# Side-chain recognition between a minibinder and a DUF982 protein

The target was a DUF982 domain-containing protein from the Rhizobium/Agrobacterium group.

Target sequence: MMVVPGDWMYGLEVWLPGQAHPVDVKSTNEASALLAERWPVTFGPAFEYALATCAAVTEGQLPAEEARQALVEAAIAVGIVCTQRVQGAPAAPRL

Starting minibinder: MSESEFLIRIYIIMMLKDFIAAAQLGDEELAKEYRKLYIKYKKKLLEAAGGSREELERIMEEYREEVRRIRREYEERKRKKAQ

All structures and effects described here were predicted by computation and judged at the binding interface, not measured.

## 1. L16D + E28R

The first mutant, L16D + E28R, was predicted to bind far more weakly than the starting design. Binder L16, in the first helix, had rested against target L51, and binder E28, in the second, against target F43. The mutant had no reliable placement on the target. Burying aspartate beside a leucine would strip water from a charge without supplying a partner, a plausible cost, although the charge reversal at position 28 may also have mattered.

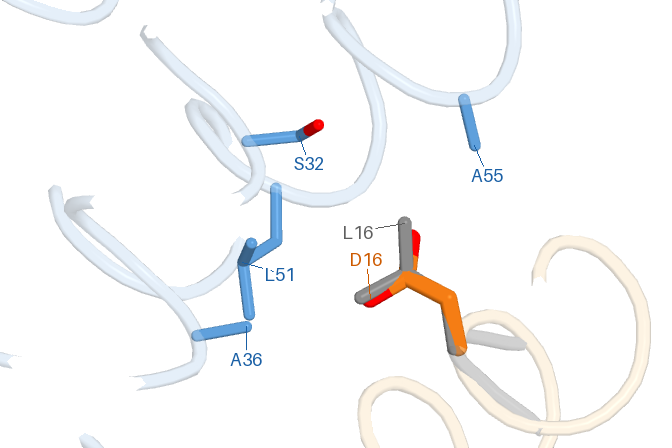
L16D laid onto the earlier pose near target S32, A36, L51 and A55, with the old side chain gray, the new one orange and target residues blue. These views use one predicted model apiece and draw its polar contacts as dashes; the text goes by what most predictions agree on, which may be fewer bonds.

## 2. I39K

With I39K alone, predicted binding became much weaker. Isoleucine in the binder's second helix had leaned on target E37, and lysine kept that contact without forming a salt bridge. Binder R35 even gained hydrogen bonds to the backbone of target A36 and V41, so the contacts did not explain the loss. A positive charge beside a glutamate was no guarantee of improvement.

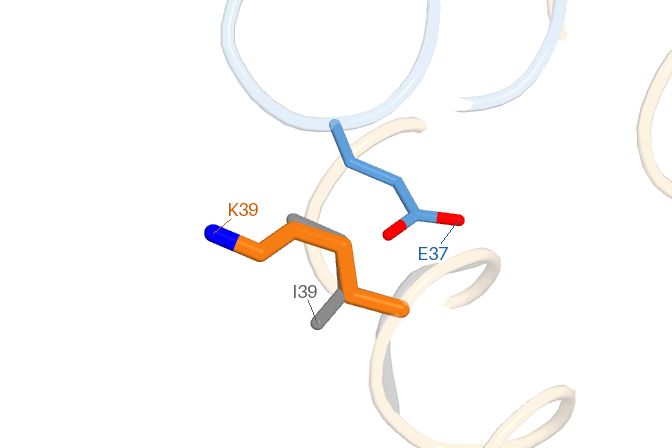
I39K beside target E37.

## 3. I39N

I39N was also predicted to bind far more weakly than the starting design. The contact with target E37 gave way to an uncertain binding arrangement. Asparagine and lysine are both more polar than isoleucine, suggesting that this position suited a branched hydrocarbon, perhaps lying against the nonpolar stem of the glutamate.

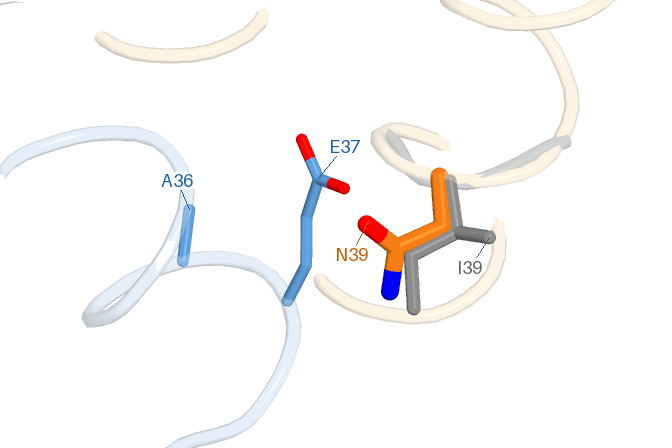
I39N laid onto the earlier pose near target A36 and E37.

## 4. M1A + I39G

Pairing M1A with I39G sharply weakened predicted binding. No dependable pose emerged. Binder M1, in the terminal loop, had made no lasting target contact, whereas glycine at position 39 removed the side chain that met target E37. Given the previous mutants, losing isoleucine was the likelier cause, and the starting design remained the running best.

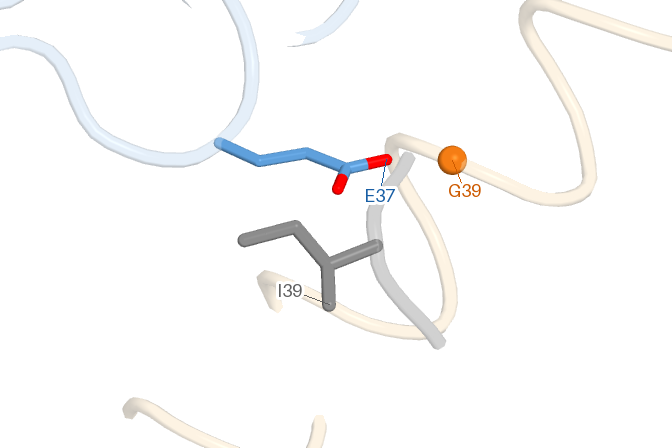
I39G beside target E37.

## 5. F19L + Q24R

The mutant F19L + Q24R was predicted to bind more tightly and became the running best. In the binder's first helix, F19 had spanned target A36, T42, F47 and L51; the smaller leucine retained only A36 and L51. Arginine kept glutamine's contact with target E48 while bringing a complementary charge.

Nearby, binder L16 shifted from target L51 to A55, binder A23 reached target F47, and binder R35 gained a hydrogen bond to the backbone of target A36. Removing the ring may have let the helix settle differently, but neither change was tested alone.

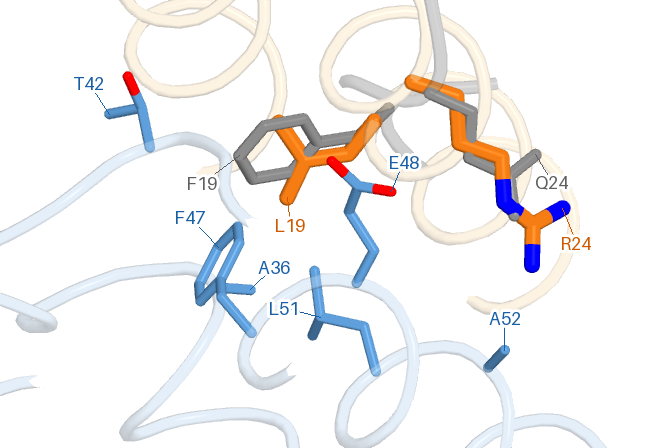
F19L + Q24R among target A36, T42, F47, E48, L51 and A52.

## 6. A23R + R24I

A23R + R24I led to much weaker predicted binding than the running best. Binder A23 had nestled against target F43 and F47, with binder R24 alongside target E48, but the mutant could not be positioned with confidence. A long, charged arginine probably fitted poorly against the aromatic rings, while isoleucine gave up the attraction to glutamate.

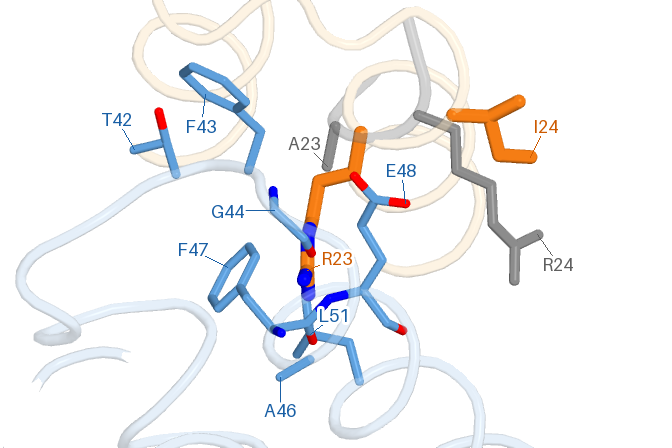
A23R + R24I laid onto the earlier pose near target F43, F47 and E48.

## 7. A31G

Removing a single methyl group, through A31G, gave a mutant predicted to bind more tightly, and the change was kept. Alanine in the binder's second helix had pressed on target loop residue T42, which glycine only grazed. Binder R35 gained a hydrogen bond to the backbone of target L35, though it lost its packing against T42, and binder A23 lost touch with target F43. Glycine usually destabilizes a helix, but here the extra room may have let R35 engage the target backbone better.

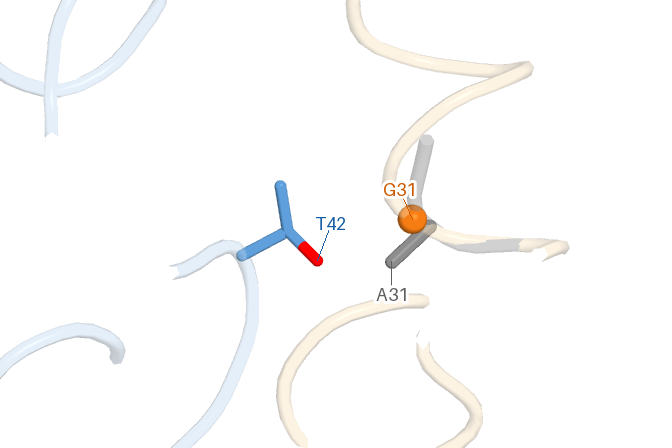
A31G beside target T42.

## 8. L16M + Y38E

Predicted binding was far weaker for L16M + Y38E. Binder L16 had contacted target A55, and binder Y38 had covered target A36 and E37; afterward, the pose was unresolved. Methionine preserved hydrophobicity but altered shape, while glutamate replaced a broad ring with a negative charge near E37. Repulsion was a reasonable suspect, though the effects could not be separated.

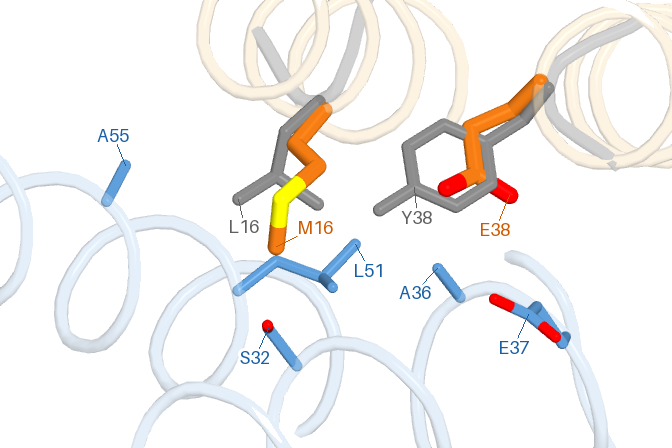
L16M + Y38E laid onto the earlier pose near target A36, E37, L51 and A55.

## 9. K17Q + E28K

The K17Q + E28K mutant was expected to bind much more weakly than the running best. The salt bridge from binder K17 to target E59 became a hydrogen bond from neutral glutamine. Lysine at binder position 28 still lay against target F43, and binder R35 regained contact with target T42. Giving up the ion pair, reversing the charge at position 28, or both could have been responsible.

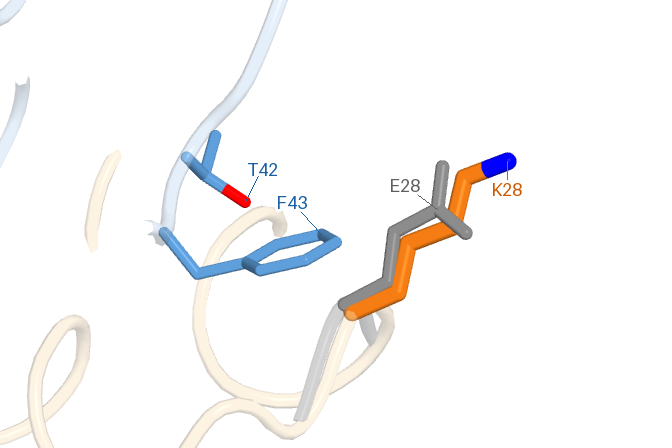
E28K beside target T42 and F43.

## 10. R35L + Y38F

Together, R35L + Y38F greatly weakened predicted binding. Binder R35 had been hydrogen-bonded to the backbone of target L35, A36, W39 and V41, where a helix runs into a loop, and had also touched E37. Binder Y38 had rested on target A36 and E37. The mutant found no well-defined pose. Arginine can donate hydrogen bonds to several carbonyls at once and leucine's side chain to none, so R35L probably mattered more than losing tyrosine's hydroxyl.

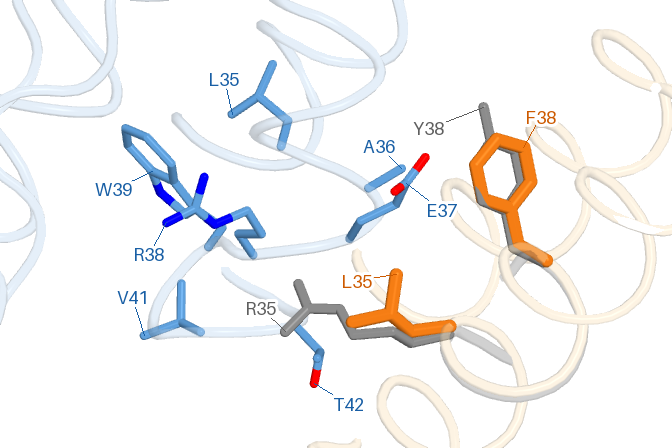
R35L + Y38F laid onto the earlier pose near target L35, A36, E37, W39 and V41.

## 11. R24E + E28R

Exchanging charges through R24E + E28R produced a mutant predicted to bind far more weakly. In the running best, binder R24 formed a salt bridge with target E48; glutamate instead set like charges close together. Binder E28 had lain against target F43, whereas arginine only brushed F43 and T42. Binder A23 recovered its F43 contact, but that apparently could not offset the repulsion and looser packing.

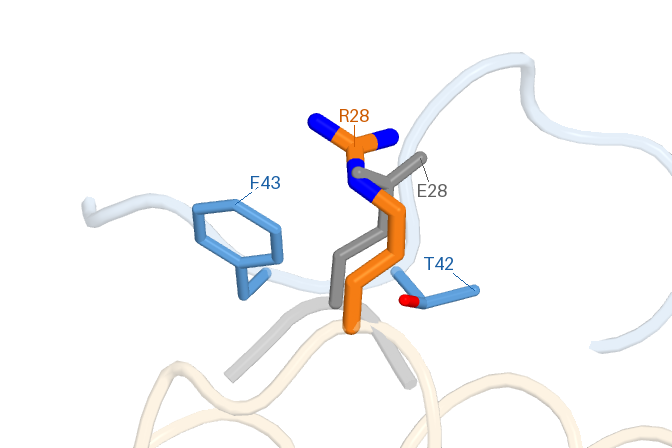
E28R beside target T42 and F43.

## 12. L16Y + Y38L

L16Y + Y38L was likewise predicted to bind much more weakly. The earlier contacts, binder L16 with target A55 and binder Y38 with target A36 and E37, were replaced by an unreliable pose. Tyrosine may have crowded the site at position 16, while leucine may have covered too little surface at position 38.

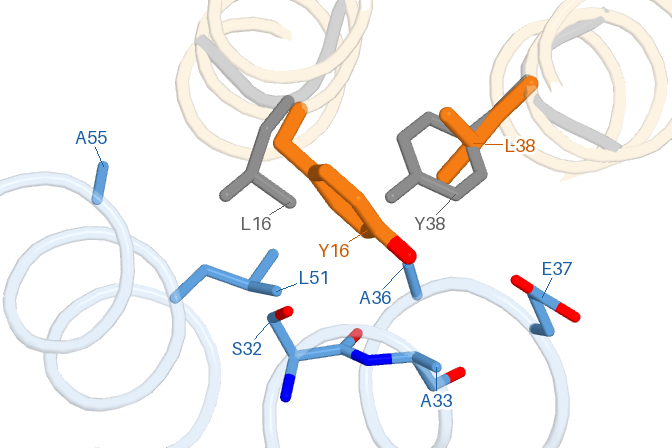
L16Y + Y38L laid onto the earlier pose near target S32, A36, E37, L51 and A55.

## 13. F6R

F6R left predicted binding essentially unchanged. Neither phenylalanine nor arginine at this early position in the binder's first helix made a persistent target contact, which probably explained why so drastic a change in chemistry mattered so little. The running best kept F6.

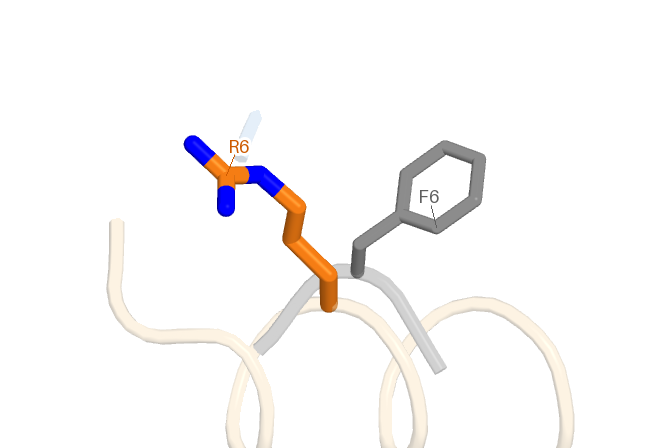
F6R, with no target residue close enough to be drawn.

## 14. I13T + I20A

Tighter binding was predicted for I13T + I20A, which became the running best. Binder I13 had contacted target T58 and E59, while threonine met A55 and E59. Binder I20 had touched target E48, L51 and A52, while alanine kept L51 and A52.

Their neighbors gained ground: binder L16 now reached target S32 and C54, and binder K17 reached target A55. Trimming the isoleucines may have allowed the first helix to sit closer to the target, a benefit attributable only to the pair.

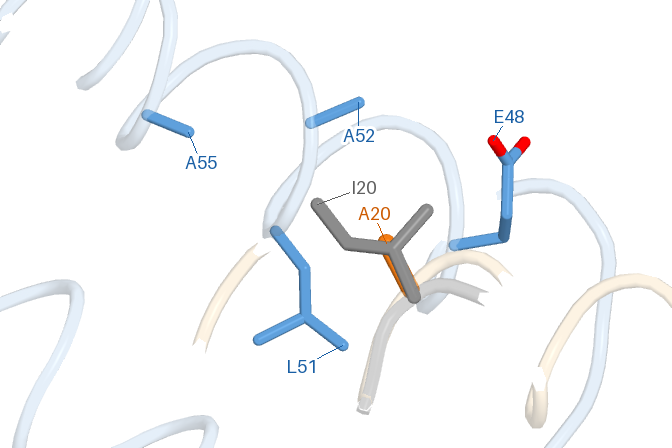
I20A among target E48, L51, A52 and A55.

## 15. L16P + L19M

The changes L16P + L19M made predicted binding far weaker. Binder L16 had fitted among target S32, L51, C54 and A55, and binder L19 against target A36 and L51. No trustworthy placement survived. Proline lacks the backbone hydrogen needed within a helix, so it probably distorted the binder as well as vacating the leucine's site; methionine's part was unclear.

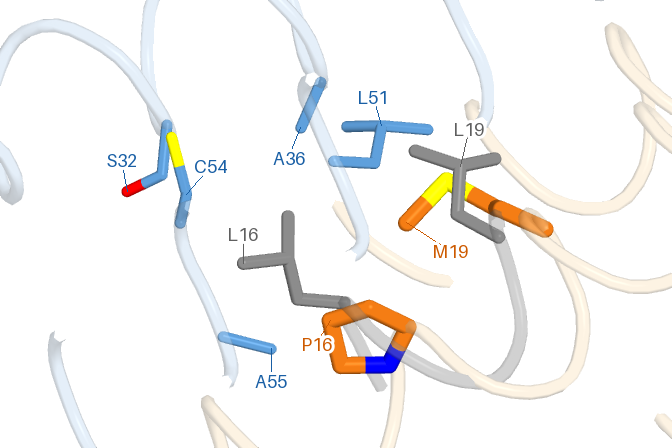
L16P + L19M laid onto the earlier pose near target S32, A36, L51, C54 and A55.

## 16. A23V + E28Q

A23V + E28Q was predicted to bind about as tightly as the running best and was not adopted. Valine kept alanine's contacts with target F47 and E48 and added T42 and F43. Glutamine preserved both the packing against target F43 and the hydrogen bond to target T42, which involved backbone. Binder K32 reached target T42, while binder R35 lost its packing on target E37. The additional contacts brought no net benefit, but a negative charge at position 28 appeared dispensable in this combination.

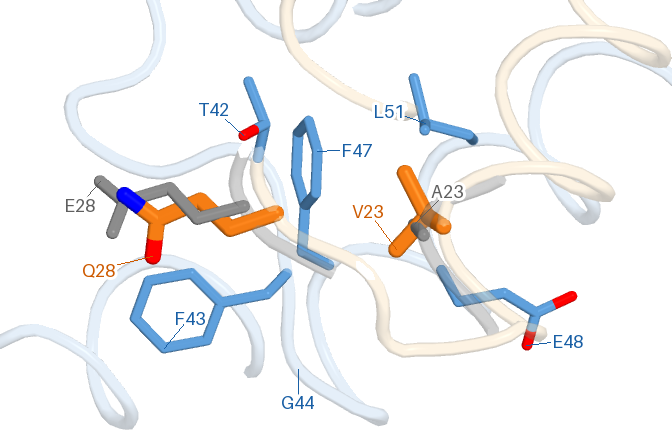
A23V + E28Q near target T42, F43, F47 and E48.

## 17. K17L + E28P

For K17L + E28P, the prediction was weaker binding. Leucine retained binder K17's contact with target A55 but lost the salt bridge to target E59, and binder A20 parted from target A52. Proline at binder position 28 kept the backbone hydrogen bond to target T42 and the contact with F43. The missing ion pair was thus the more evident explanation, although proline's rigidity could have contributed.

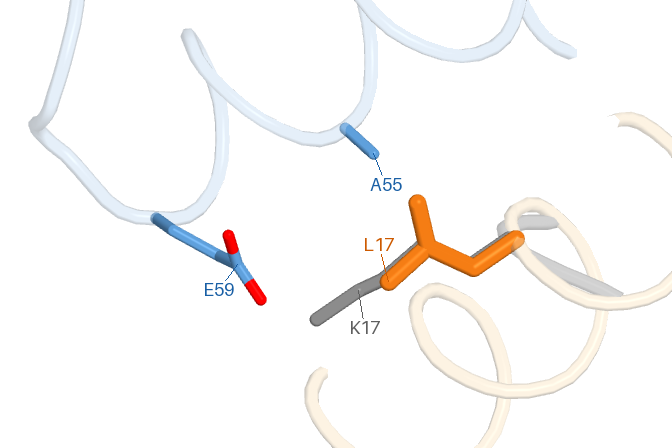
K17L beside target A55 and E59.

## What the target favors

The best design overall came from mutant 14. It carried I13T + F19L + I20A + Q24R + A31G and was predicted to bind far more tightly than the starting design, with a confidently modelled interface.

Final minibinder: MSESEFLIRIYITMMLKDLAAAARLGDEELGKEYRKLYIKYKKKLLEAAGGSREELERIMEEYREEVRRIRREYEERKRKKAQ

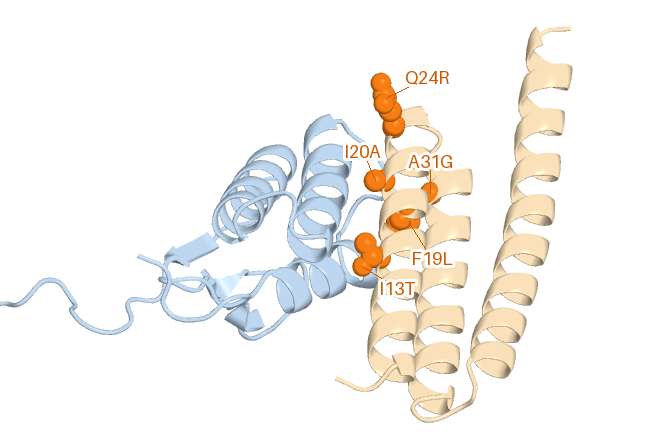
The final complex, with the target pale blue, the binder pale orange and side chains that differ from the start as orange spheres.

Along the binder's first helix, the predictions favor modestly sized side chains: leucines at 16 and 19 against the target surface formed by A36, L51, C54 and A55, with threonine at 13, alanine at 20 and alanine or valine at 23. They also favor positive charges flanking this patch, binder K17 for target E59 and binder R24 for target E48.

On the second helix, they favor arginine at 35 for hydrogen bonding to the target backbone, with glycine at 31 leaving room beside target T42. Binder Y38 and I39 supply packing around target E37, whose charge is met by binder K42, a position never varied. Glutamate or glutamine suits position 28, against target F43.

The predictions argue most directly against replacing binder I39 with a polar residue. Evidence from paired changes also discourages replacing L16, R35 or Y38, removing the positive charge at 17 or 24, and introducing one at 23 or 28. Above all, they favor close fit over bulk: every improvement made at least one side chain smaller.